# Design review: a minibinder against a Rhizobiaceae KTSC domain-containing protein

Target, possibly one domain of the full protein: MHRIAVSSRLIAEIAYDPDRQHLDVTFQDGVVRELAQVPTKTVSGLLTATSPGSYYMTYIRKVFPRRDGTAASQSARTA

Starting binder, 91 residues: EYFIFGRKVIFEEGDDAINMFLRDDDGDPFMAASWNKKKKKIEGKFDEDVFKFLDSRGIDRSKFKSDKDAYNFLIEELKKAYEKYEKEKNQ

Here is the predicted structure of the unmutated complex.
């Protein structure tokens, strides 16, 4: 994942995996939103927006599905 | 610092608006309203985020005559917070 600090009163940083299209948004209070199916173009838009918070609310929040990490937990099973 | 119903109002300036965000205790943030720089008025979204927020703060929505009255109550509180924010920003 690529971790990028965001200049925003709302968003502190993001972490993005372009191969999996996973986007983690960390807000200034430490809450994290984990999203899937987020295109690279959308992430680039967030990073160039004058108000990243508004961009997130308009183009990201409620647009892309949440992930819960269930696939990672399943992959960690061992014999 | 600006608070409504015990929650901090977060202000973020954009090109056409000053955006105002809120969150409840266990939710992600939402955009509660914006100051529209061209129209010079507060605009908000009348949607489920507002009502989830009011519920989380223990506001008894049944005391309002309608969901729109509850929404307008929140918008008036945000107007007060914005006016204070703008006054301090311009000093």
């Amino acid at each position: 994942m690529h971790r990028i600090a965001v200049s925003s009163r709302l968003i502190a940083e993001i972490a993005y995996d372009p191969d999996r299209q996973h986007l983690d948004v960390t807000f200034q209070d430490g809450v994290v939103r984990e999203l899937a199916q987020v295109p690279t173009k959308t992430v680039s838009g967030l990073l160039t927006a004058t108000s990243p918070g508004s961009y997130y609310m308009t183009y990201i929040r409620k647009v892309f599905p949440r992930r819960d990490g269930t696939a990672a937990s399943q992959s960690a099973r061992t014999a | 610092e600006y608070f409504i119903f015990g929650r901090k109002v977060i202000f973020e300036e954009g090109d056409d608006a000053i955006n105002m965000f809120l969150r409840d205790d266990d939710g992600d943030p939402f955009m509660a309203a914006s100051w529209n720089k061209k129209k010079k008025k507060i605009e908000g979204k009348f949607d489920e985020d507002v009502f989830k927020f009011l519920d989380s703060r223990g506001i008894d929505r049944s005391k309002f005559k309608s969901d729109k009255d509850a929404y307008n109550f929140l918008i008036e509180e945000l107007k007060k917070a914005y006016e204070k924010y703008e006054k301090e920003k311009n000093q």

The site centered on the target's L10, F27 and a helical stretch including G53, S54 and M57. The target's S8, R9, T50 and S51 formed a polar patch beside this center, and its D29, R33, R61 and K62 made a charged rim. The binder faced the site mainly with three strands, carrying I10 and E12 on the first, N19, F21 and R23 on the second, and D28, P29 and M31 on the third.

Every structure here, and every gain, loss or tie, was computed rather than measured. Each round mutated the baseline, meaning the best binder up to that point.

## The polar patch and the third strand

In round 1, E12F+D28E made predicted binding much weaker. Binder E12 had hydrogen-bonded to the target's S8 and S51 and to the backbone of its R9 and G53, while binder D28 had paired with target R33 and R61. The variant could not be placed reliably. Phenylalanine cannot make glutamate's hydrogen bonds, so E12F seemed a likelier cause than the charge-preserving D28E.

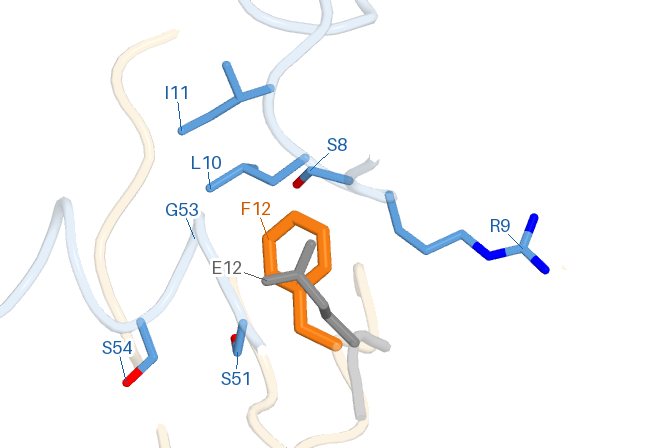
E12F overlaid on the baseline pose near target S8, R9, S51 and G53, with the old side chain gray, the new one orange and target residues blue. Only one of the repeated predictions is pictured each time, with dashes for its possible hydrogen bonds; the description keeps to bonds found in a majority of the models.

Predicted affinity fell with D15N+P29M in round 2. In a binder loop, N15 still touched target T50 but lost aspartate's hydrogen bond. Binder M29 kept proline's contacts with target L10, F27 and R61, but not M57. New contacts appeared along the rim, while binder E12 and F21 each lost part of their hold, suggesting that the interface had shifted.

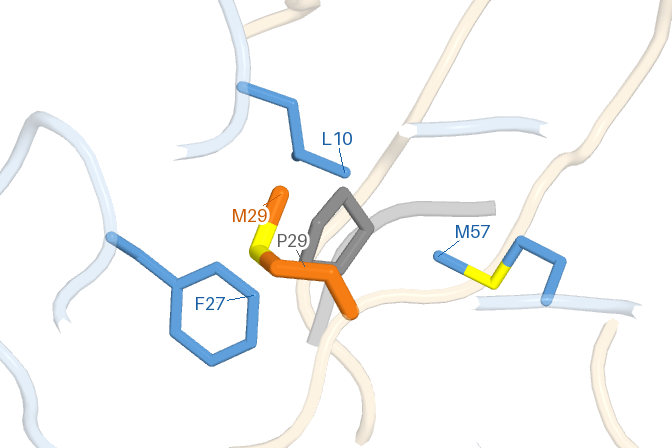
P29M beside target L10, F27 and M57.

Round 3, G27N+D28E+L54I, left predicted affinity about level, and the baseline stayed. The longer binder E28 preserved the salt bridges to target R33 and R61 and reached target Y56, but binder P29 slipped off target M57, perhaps offsetting the gain. Binder N27 and I54, the latter in the first helix, made no lasting contact.

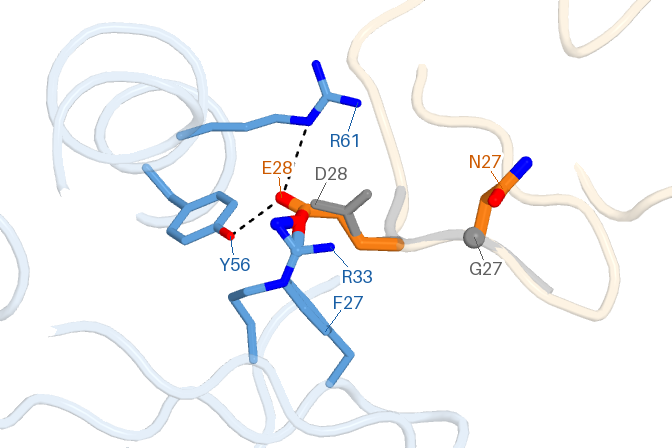
D28E and G27N with target F27, R33, Y56 and R61.

With E12Q+F30W+M31H in round 4, the modelled interaction got far weaker. No dependable pose emerged. Binder M31 had rested on target S54 and M57, while binder F30 had only grazed the site. Glutamine has nearly glutamate's shape, so the polar patch may need the charge, although either new ring could also have interfered.

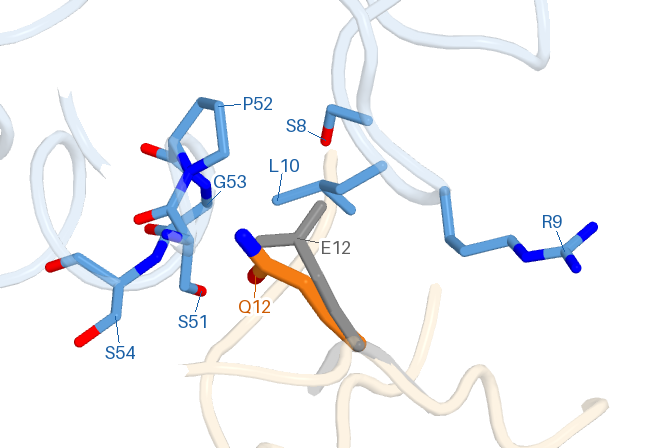
E12Q superimposed on the baseline pose, among target S8, R9, S51 and G53.

Round 5 tried E12M+E48R, and predicted affinity fell sharply. The binding geometry became uncertain. Methionine lacks the carboxylate that had engaged the target's serines and backbone. Binder E48, in the first helix, had lain just within reach of target K62, so an arginine there may have added repulsion.

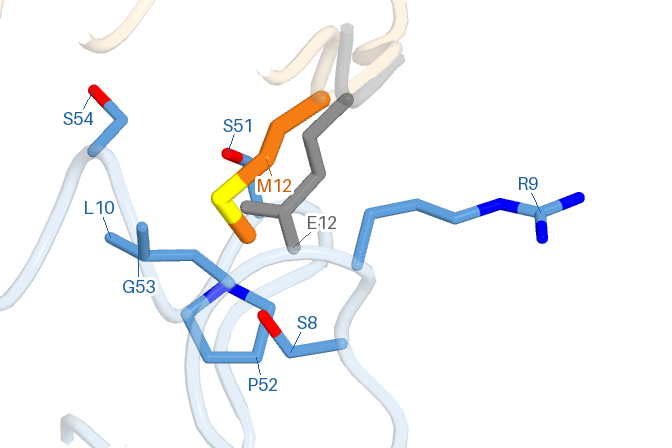
E12M laid over the baseline pose, near target S8, R9, S51 and G53.

## The hydrophobic center and its rim

F21S+R23H, in round 6, gave much lower predicted affinity. Binder F21 had covered target L10, G53, S54 and M57, and binder R23 had formed a salt bridge with target D29. The variant had no trustworthy placement. Serine would leave the center largely uncovered and histidine is mostly uncharged, so both mutations may have contributed.

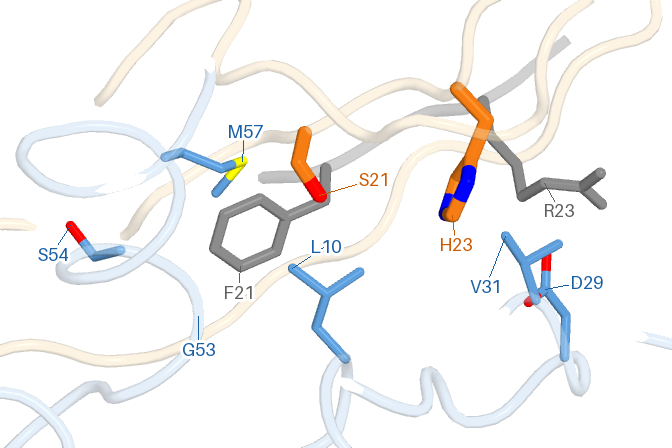
F21S and R23H with target L10, D29, G53, S54 and M57.

Predicted binding was also far weaker after E12D+D28G+P29L in round 7. The new contacts could not be established. The mutations shortened the acid at the polar patch, removed the one facing target R33 and R61, and replaced the proline lying on target L10, F27 and M57. Any of these could have mattered.

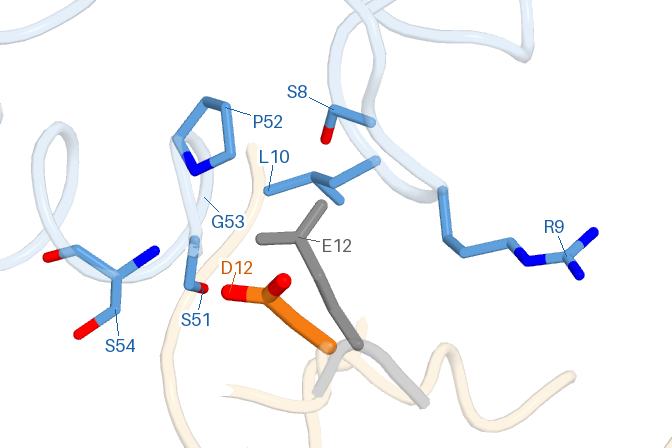
E12D placed on the baseline pose, beside target S8, R9, S51 and G53.

Round 8 combined I10W+P29F+M31L with little change in predicted binding, and was not carried forward. Binder W10 stayed on target L10 but exchanged target R9 for Q28 and D29. Binder F29 held target L10 and F27 while losing M57, and binder L31 gave up most of methionine's packing. These positions apparently tolerated other hydrophobic side chains, possibly helped by new rim contacts such as binder D24 pairing with target R61.

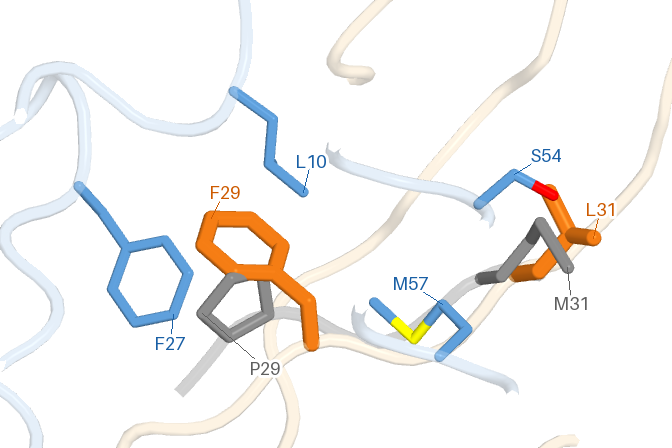
P29F and M31L against target L10, F27, S54 and M57.

## Around target S51 and S54

In round 9, E1Q+N19Y raised predicted affinity and became the baseline. Binder N19 had hydrogen-bonded to target S51, whereas the tyrosine lay against both S51 and S54. Binder residue 1 stayed clear of the target before and after, so broader coverage by the ring was the more plausible explanation, though it was not tested alone.

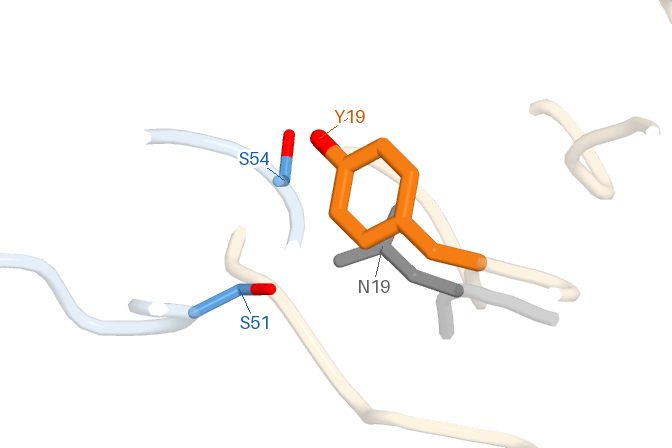
N19Y next to target S51 and S54.

The modelled interaction became much weaker with F11E+Y19R in round 10. The binder no longer settled into a clear pose. Arginine replaced the ring on target S51 and S54 with a flexible, charged chain. Binder F11 had only brushed target R9, but an acid in its place may have unsettled the first strand.

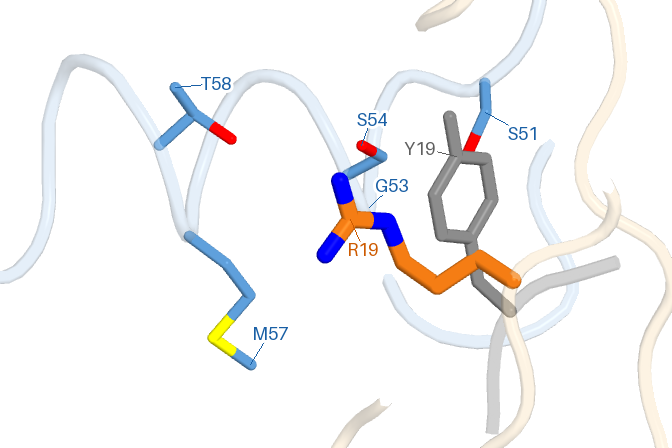
Y19R overlaid on the baseline pose, with target S51, S54, M57 and T58.

Round 11, E12D+Y19F, lowered predicted affinity greatly. Binder F19 touched the same serines as tyrosine had. Binder D12 still hydrogen-bonded to target S8, S51 and the R9 backbone, but lost the G53 backbone bond and its close packing on the serines. Binder F21 also came away from target S54. Aspartate was probably too short, although the missing tyrosine hydroxyl could not be excluded as a cause.

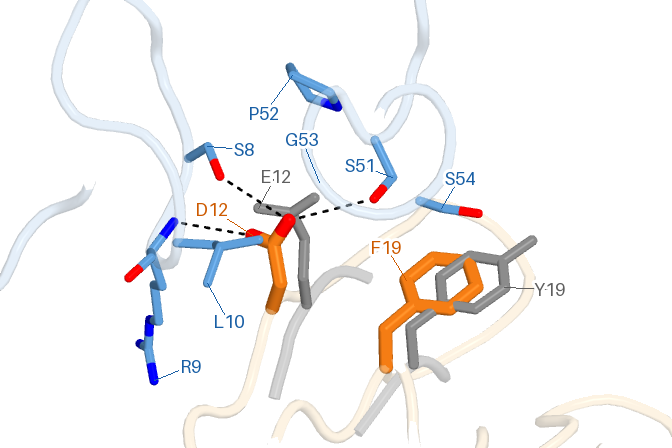
E12D and Y19F among target S8, R9, S51, G53 and S54.

## The charged rim and the surface around target M57

Predicted binding grew stronger in round 12 with F5L+D24G+D28E, and all three mutations joined the baseline. Binder E28 made the same salt bridges to target R33 and R61 as aspartate had, and binder positions 5 and 24 had no persistent contact in either form. The contacts did not explain the gain, and D28E had also been part of the tie in round 3.

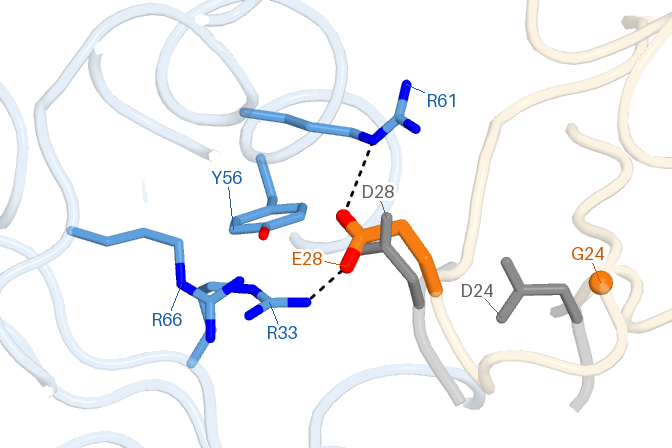
D28E and D24G with target R33, Y56, R61 and R66.

Round 13 brought I10Y+M31D and weaker predicted binding. Binder I10 had packed against target R9, which the tyrosine merely skimmed. Binder D31 kept target M57 but lost S54. Looser packing at either position, or the cost of putting a charge against methionine, could account for the decline.

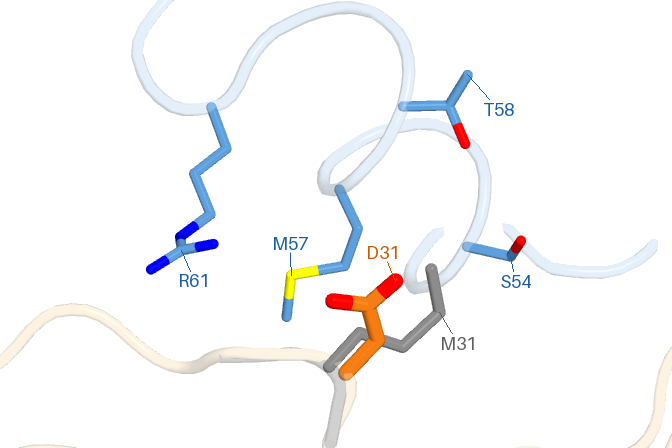
M31D near target S54, M57, T58 and R61.

R23M+M31P+S34A left the modelled interaction essentially unchanged in round 14, so the baseline stood. Binder M23 gave up the salt bridge to target D29, binder P31 kept target M57 without S54, and binder position 34 remained off the interface. Neither lost contact therefore looked essential, which suggested that losing target S54 did not by itself explain round 13.

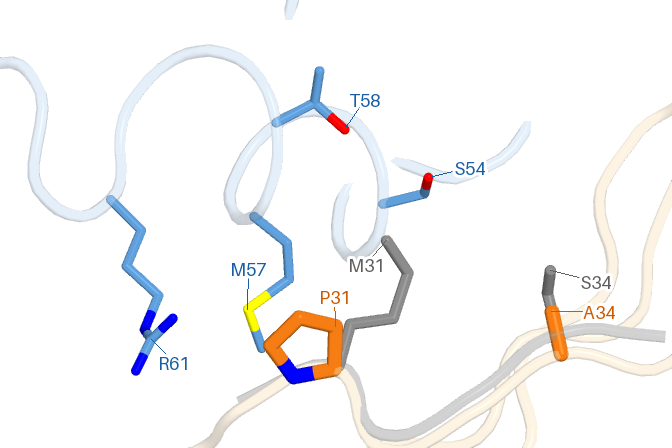
M31P and S34A with target S54, M57, T58 and R61.

Predicted affinity rose with K8E+G27N+N36D+K37L in round 15, making this the baseline. Binder N27 came lightly against target D29 and V31, where glycine had made no stable contact, and the other mutated positions stayed off the target. So little contact offered no clear explanation. The binder's more negative charge may have suited the target's basic residues.

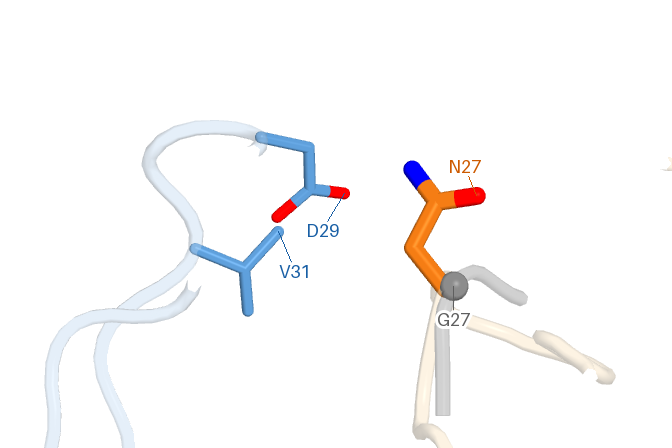
G27N beside target D29 and V31.

In round 16, D15S+P29V made predicted binding far weaker. Binder S15 lost the hydrogen bond to target T50 and most of the packing there. Binder V29 kept target F27, M57 and R61 but no longer reached L10, and binder E28 stopped packing against target R33. As in round 2, binder positions 15 and 29 changed together, so their effects could not be separated.

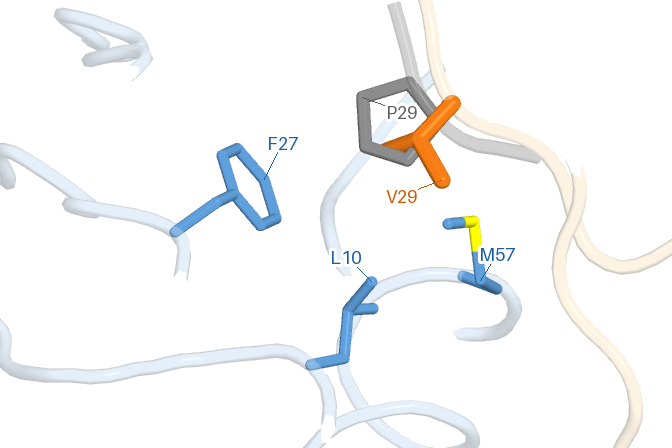
P29V with target L10, F27 and M57.

## The whole interface

The best design came from round 15, with far higher predicted affinity than the start and a confidently modelled interface. It carried E1Q+F5L+K8E+N19Y+D24G+G27N+D28E+N36D+K37L.

Final sequence: QYFILGREVIFEEGDDAIYMFLRGDDNEPFMAASWDLKKKKIEGKFDEDVFKFLDSRGIDRSKFKSDKDAYNFLIEELKKAYEKYEKEKNQ

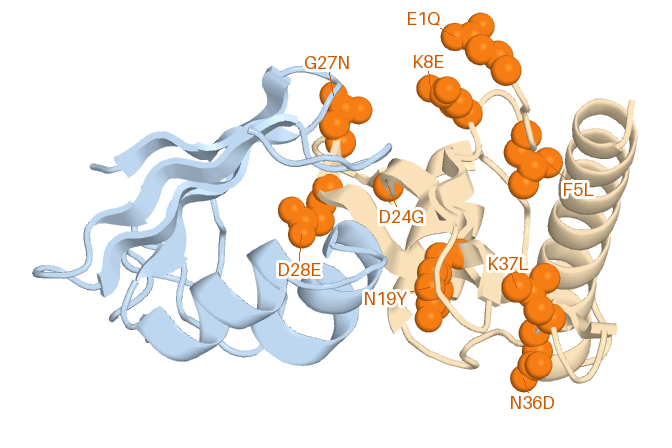
The final complex, with the target pale blue, the binder pale orange and side chains that differ from the start as orange spheres.

The predictions most consistently favored glutamate at binder position 12, apparently for both its charge and its reach into the polar patch. Every replacement accompanied a large predicted loss, although none was made alone. They also favored aromatic rings on the binder's second strand, with Y19 over target S51 and S54 and F21 across the hydrophobic center. Binder D15 on target T50 and binder P29 on target L10, F27 and M57 fared best kept together, though phenylalanine at 29 was tolerated in one combination.

At the rim, the favored designs kept an acid at binder position 28 for target R33 and R61, along with binder D49, never varied, for target R61 and K62. Binder positions 10, 23 and 31 allowed some nonpolar substitutions. On these predictions, the binder changes to avoid were shortening or neutralizing E12, shrinking F21, replacing D15 and P29 together, and introducing charge at positions 11, 19 or 31.